User: The target is a DUF2591 domain-containing protein from Pseudomonas.

Target sequence: MNRMVSVRTEELAGPALDWAIETIEGSPQPSAGQLQLFAQVDAEQLIEKYGVWVERGYHYPWLAATDKEPWHRMDGETRTIAVFRAVVWSKHGPNVKVPAELFQQ

Starting minibinder: GLTAAEVEGLTDEELAPYVPVPQVKAGARAIREAASEEERRRLLREGVEVLRNSPKARLPPETAAAIILKYVRQ

Structure prediction before any mutation:
């Protein structure tokens, strides 16, 4: 059994963020052997599905929020990161459990 | 500062120094489309809190509410 850690959604990145999106849009509990899988979810598909507003910030790279949680904007270095974090926040709130192997401190 | 009475006559451009207008429009749309009264109250309450603490300007809660409701009525 893989050890799970609780991670702040606003800090999710890389494989941990991809894993969280995959649990939402694909396999609900990817096995440890699937830790190398990247979500093939296009951010534009999530924008349409969850009514995401997204904008490039003047002082921030990107900002996004879903239509159900429009007041909880997430930022990200890329458009995809911001959108993914917004969707994860909408589903799991401010914290999410991810396999420890995917979280880099 | 900006009062609730002043809000109704202002354009998007005139409100932009006070609030992130795209976010307000998204929040207003969510309020119009909310499935329940509980959800509507939650969305309005959260929106007021976000806008009154806006990094662009500190706003009275009633002014924040007026801004959101302006866009809800569109």
């Amino acid at each position: 059994m893989n050890r799970m850690v609780s991670v702040r959604t606003e800090e999710l990145a890389g494989p941990a963020l991809d894993w969280a999106i995959e649990t939402i849009e694909g396999s609900p509990q990817p096995s440890a052997g699937q830790l190398q899988l990247f979500a093939q979810v296009d951010a534009e598909q999530l924008i349409e599905k969850y009514g995401v507003w997204v904008e490039r910030g003047y002082h921030y790279p990107w900002l996004a929020a879903t239509d159900k949680e429009p007041w909880h904007r997430m930022d990200g270095e890329t458009r995809t990161i911001a959108v993914f974090r917004a969707v994860v926040w909408s589903k799991h709130g401010p914290n999410v459990k991810v396999p420890a192997e995917l979280f880099q401190q | 500062g900006l009062t609730a009475a002043e809000v109704e006559g202002l354009t998007d451009e005139e409100l932009a120094p006070y609030v992130p207008v795209p976010q307000v429009k998204a929040g207003a749309r969510a309020i119009r489309e909310a499935a329940s009264e509980e959800e509507r109250r939650r969305l309005l309450r959260e929106g007021v809190e976000v806008l009154r603490n806006s990094p662009k300007a500190r706003l009275p809660p009633e002014t924040a509410a007026a801004i959101i409701l302006k866009y809800v009525r569109q």

Advisor: The structures and binding changes discussed here all come from computer predictions, and none is measured.

User: What happens with L to I at position 43 of the binder?

Advisor: This mutant is expected to be a weaker binder. L43, in helix 4, rests against the target's P70, and its backbone hydrogen-bonds to the target's W71. With isoleucine, no reliable bound structure emerges. Branching next to the backbone may disturb that close fit, so leucine stays.

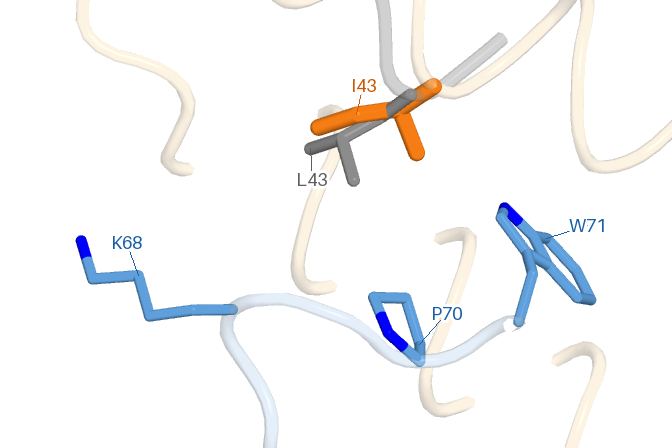
L to I at position 43 near the target's K68, P70 and W71, with the old side chain gray, the new one orange and target residues blue. Only one of the repeated predictions is pictured each time, with dashes for its possible hydrogen bonds; the text counts only contacts that most of the models share.

User: How about A to I at position 26, E to I at 46 and L to M at 51?

Advisor: Predicted binding is about the same. I26 keeps alanine's contact with the target's W53 and adds P70. I46 still meets the target's W71, without glutamate's negative charge beside E69, and M51 newly reaches W71. However, the binder's R42 loses its salt bridge to the target's E69, and L43 leaves P70. Gains and losses may cancel, and the parent sequence is unchanged.

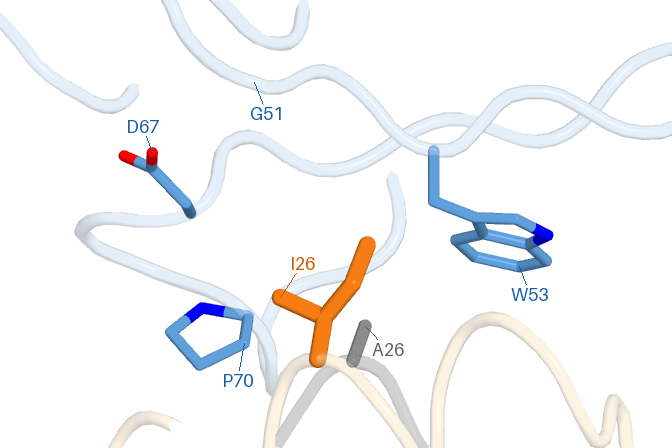
A to I at position 26, with the target's G51, W53, D67 and P70.

User: And G to F at position 27?

Advisor: Expect a much weaker binder. G27, in helix 3, just grazes the target's P70 and W71, and the mutant has no dependable docked arrangement. A phenyl ring probably fills space those residues need. Glycine stays.

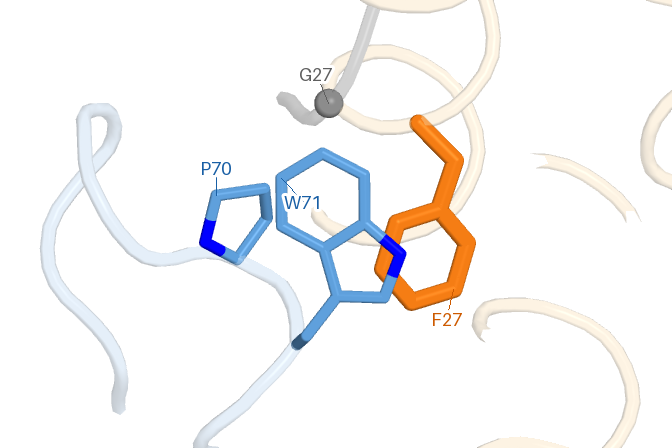
G to F at position 27 beside the target's P70 and W71.

User: What does G to T at position 47 do?

Advisor: It is expected to make a much weaker binder, with no convincing complex. G47, in helix 4, only brushes the target's W71, but that may reflect a space too tight for a side chain. The edit is dropped.

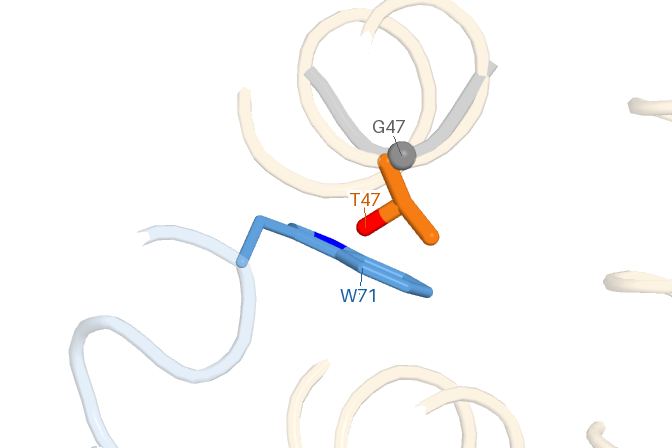
G to T at position 47, laid onto the parent's pose, near the target's W71.

User: What about E to R at position 46 with I to L at 68?

Advisor: The pair is expected to give a stronger binder and becomes the parent sequence. Both positions still touch the target's W71, but 46 no longer holds a negative charge near the target's E69. The binder's L51 now meets W71, its P55 meets R73, and its K56 forms a salt bridge with E55, although R42 loses its bridge and L43 its contact with P70. Relieving repulsion is a plausible cause, but this mutant cannot separate the edits.

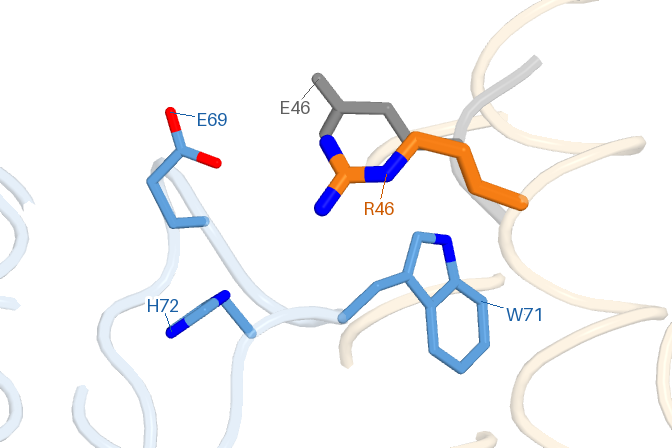
E to R at position 46, with the target's E69, W71 and H72.

User: What if only R to E at position 46 is made, keeping L68?

Advisor: That is expected to be a weaker binder, so arginine stays. Either side chain lies against the target's W71, but with glutamate the binder's L51 loses touch with that ring. This isolates a preference for arginine over glutamate, probably because the target's acidic E69 is nearby.

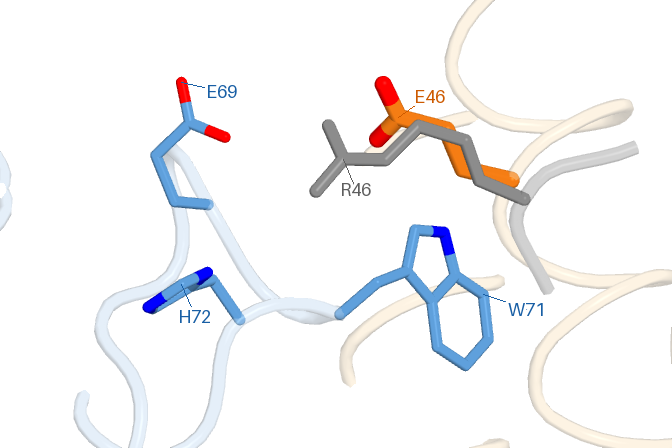
R to E at position 46, with the target's E69, W71 and H72.

User: How does A to W at position 26 fare?

Advisor: The prediction is a weaker binder, and alanine is kept. Tryptophan retains the contact with the target's W53 and reaches D67, but the binder's P22 parts from the target's E55. The large ring may nudge helix 3 out of place.

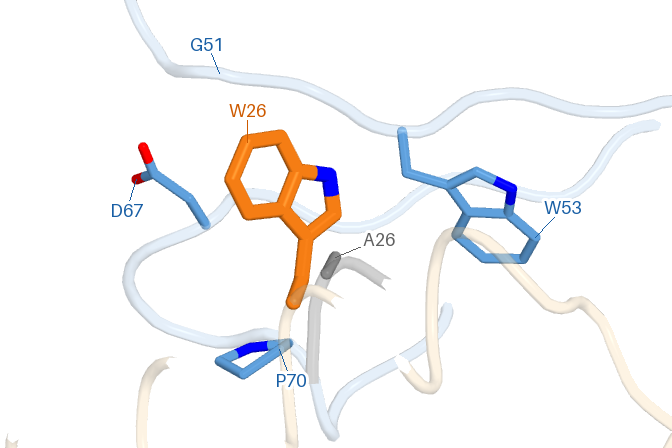
A to W at position 26 among the target's G51, W53, D67 and P70.

User: What about Q to E at position 23, G to F at 27 and P to Y at 55?

Advisor: A much weaker binder is expected, with no trustworthy placement on the target. In the parent sequence, Q23 lies against the target's W53 and W71 and hydrogen-bonds to R73 and the backbone of P70, while the binder's loop residue P55 touches R73. Glutamate cannot donate hydrogen bonds as glutamine does, but F27 alone already has this outcome, so the other edits cannot be judged. None is kept.

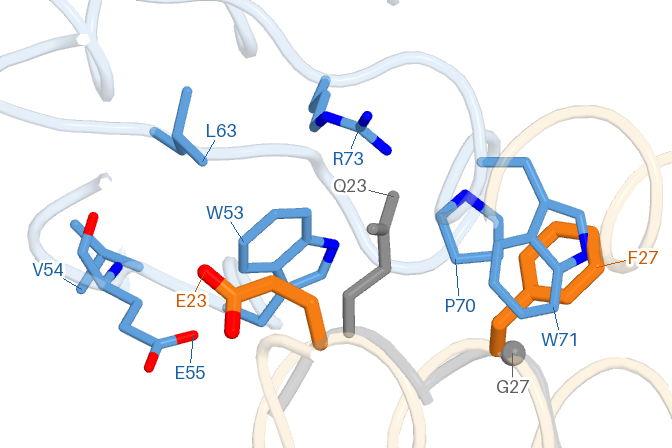
Q to E at position 23 and G to F at 27, laid onto the parent's pose, with the target's W53, E55, P70, W71 and R73.

User: And P to A at position 22?

Advisor: This one is expected to be a stronger binder and becomes the parent sequence. Like proline, alanine sits against the target's W53 and E55, near the start of helix 3. It also has the backbone NH that proline lacks, and the backbones of the binder's A22 and V21 now hydrogen-bond to E55. Those bonds likely explain the gain.

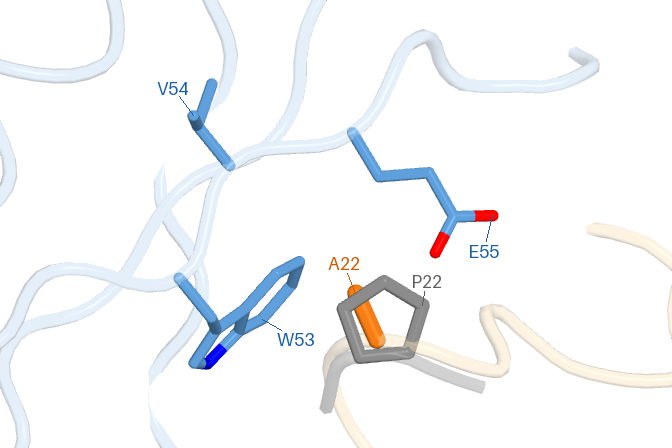
P to A at position 22 beside the target's W53, V54 and E55.

User: What comes of V to S at position 50?

Advisor: Serine is expected to make a stronger binder, and it joins the parent sequence. Valine, in helix 4, offers only nonpolar contact with the target's W71. Serine keeps touching W71, hydrogen-bonds to its backbone, and bonds to the target's R73 through both side chain and backbone. The binder's P20 also settles against the target's W53. A small hydroxyl seems to suit the polar groups along this target loop.

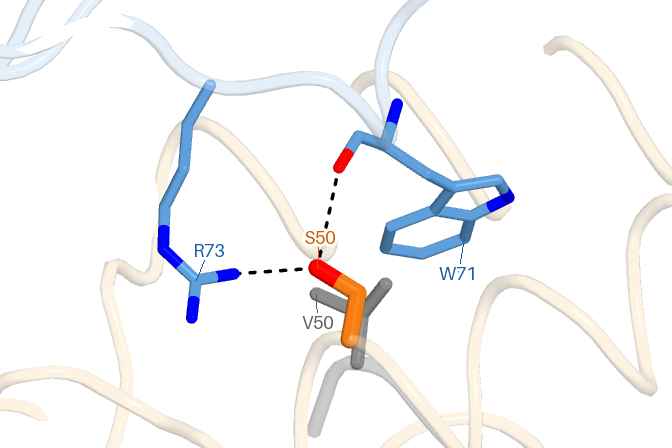
V to S at position 50, with the target's W71 and R73.

User: What about A to V at position 28, I to L at 31 and L to I at 68?

Advisor: Together they are expected to yield a stronger binder, and all carry forward. In helix 3, position 28 skims the target's W71 before and after, while 31 loses its faint contact. Position 68, in helix 5, returns to its starting isoleucine and still meets W71. These contacts do not explain the gain, and no single edit can be credited.

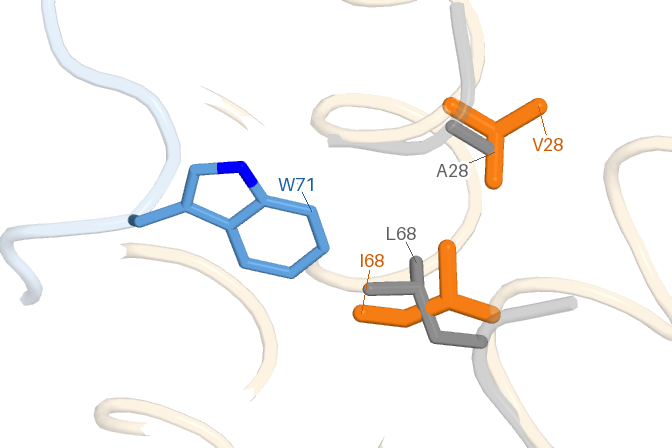
L to I at position 68 and A to V at 28, near the target's W71.

User: And A to V at position 22, A to E at 26 and L to E at 43?

Advisor: This mutant is expected to be a much weaker binder and is set aside. V22 and E26 still touch the target's W53, but position 22 loses its contact and backbone hydrogen bond with E55. Position 43 loses its backbone bond to the target's W71, and the binder's P55 leaves R73. The lost bonds may matter most, though the edits are not separated.

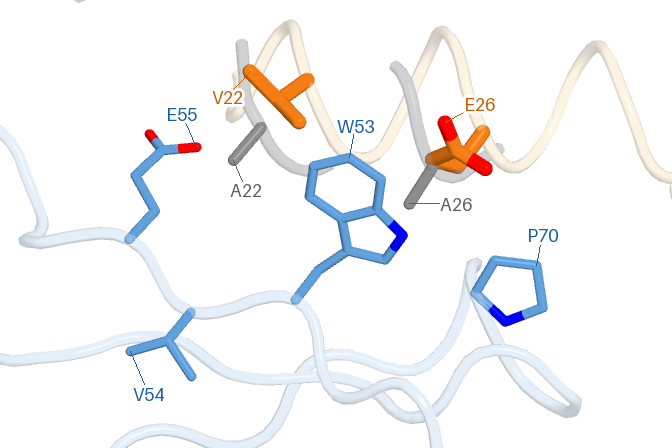
A to V at position 22 and A to E at 26, with the target's W53, V54, E55 and P70.

User: What does A to M at position 30 do?

Advisor: A weaker binder is expected, so alanine remains. A30, in helix 3, lightly touches the target's P70, whereas methionine presses against both K68 and P70. The binder's P55 and K56 gain contact with the target's Y60, but its R46 comes away from W71. The longer side chain may shift the binder into a less favorable position.

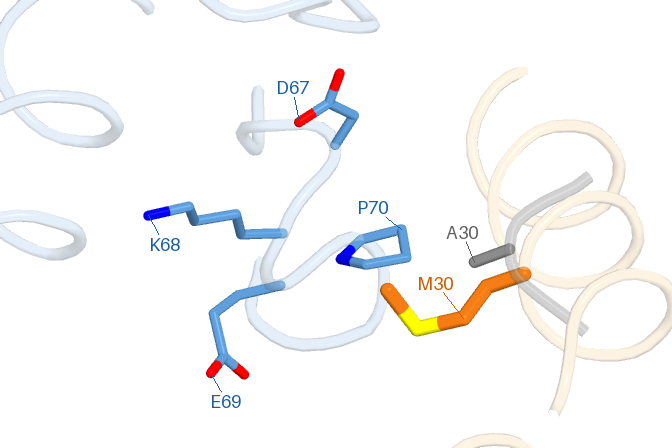
A to M at position 30 beside the target's D67, K68, E69 and P70.

User: How about V to P at position 19, A to V at 26 and G to D at 47?

Advisor: The expectation is a much weaker binder, without a credible bound structure, and none of the edits is kept. In the parent sequence, the loop residue V19 grazes the target's E55, A26 rests on W53, and G47 borders W71. Aspartate at 47 is a likely culprit, given the result with threonine, but the other edits may contribute.

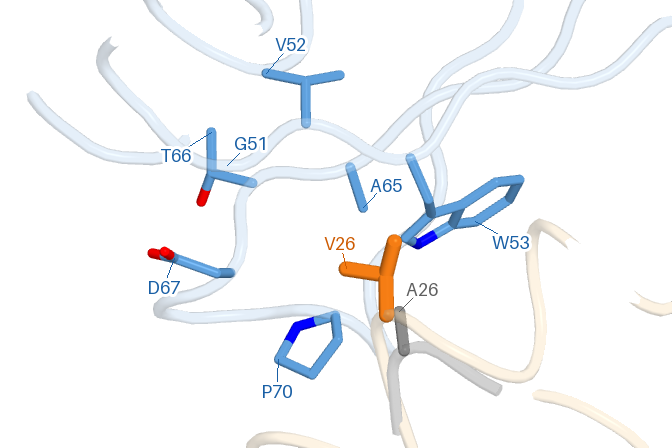
A to V at position 26, laid onto the parent's pose, with target residues including W53, D67 and P70.

User: What about Q to L at position 23?

Advisor: Leucine is expected to give a much weaker binder, with no reliable complex. Q23 nestles against the target's W53, W71 and R73, hydrogen-bonding to R73 and the backbones of P70 and W71. Leucine is similar in size but cannot make those side-chain bonds, which suggests the amide is central. Glutamine stays.

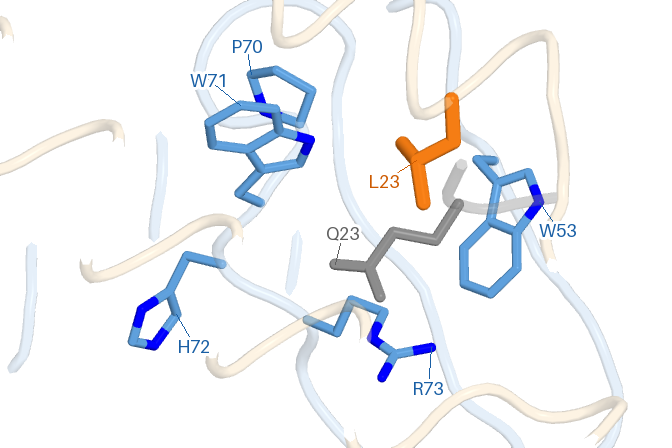
Q to L at position 23 among the target's W53, P70, W71, H72 and R73.

User: And A to E at position 30?

Advisor: This is expected to be a much weaker binder, and it is not kept. Alanine's light contact with the target's P70 gives way to no dependable placement at all. As with methionine, size may be a problem, and glutamate also brings negative charge toward the target's D67 and E69.

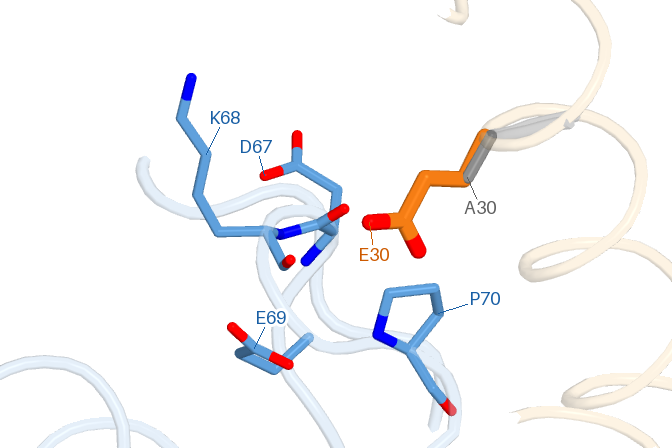
A to E at position 30, laid onto the parent's pose, with the target's D67, K68, E69 and P70.

User: Which design is best overall?

Advisor: The current parent sequence, which is expected to be a much stronger binder than the start and has a confidently predicted interface. It carries A22, V28, L31, R46 and S50.

Final sequence: GLTAAEVEGLTDEELAPYVPVAQVKAGVRALREAASEEERRRLLRRGVESLRNSPKARLPPETAAAIILKYVRQ

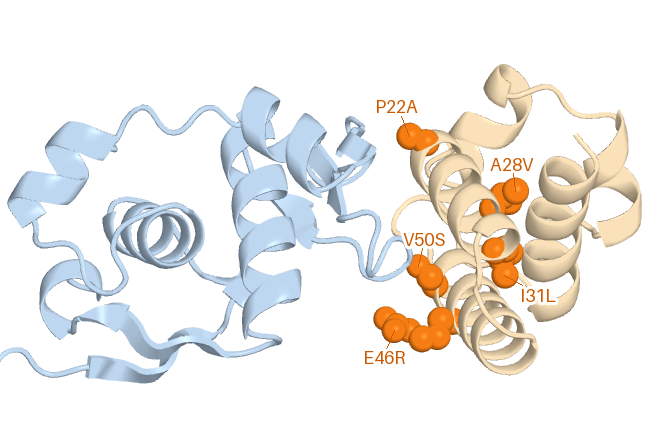
The whole final complex, with the target pale blue, the binder pale orange and side chains that differ from the start as orange spheres.

User: What does this target want from a binder?

Advisor: The predictions favor a close fit around the target's W53 and W71, secured by hydrogen bonds. The binder's P20, A22 and A26 cover W53, while R46, L51 and I68 lie against W71, and Q23 touches both.

The favored polar residues are glutamine at 23 and serine at 50, both bonding to the target's loop backbone and R73. Alanine at 22 leaves a backbone NH free for the target's E55, which also pairs with the binder's K56. Arginine at 46 forms a salt bridge with the target's E69 in the final model, and leucine is preferred to isoleucine at 43, whose backbone bonds to W71.

The predictions favor keeping glycine at 27 and 47 and alanine at 26 and 30. They argue against adding bulk there, although isoleucine at 26 is tolerated alongside other edits. They also disfavor proline at 22, leucine at 23, and glutamate at 30 or 46, near the target's acidic loop residues.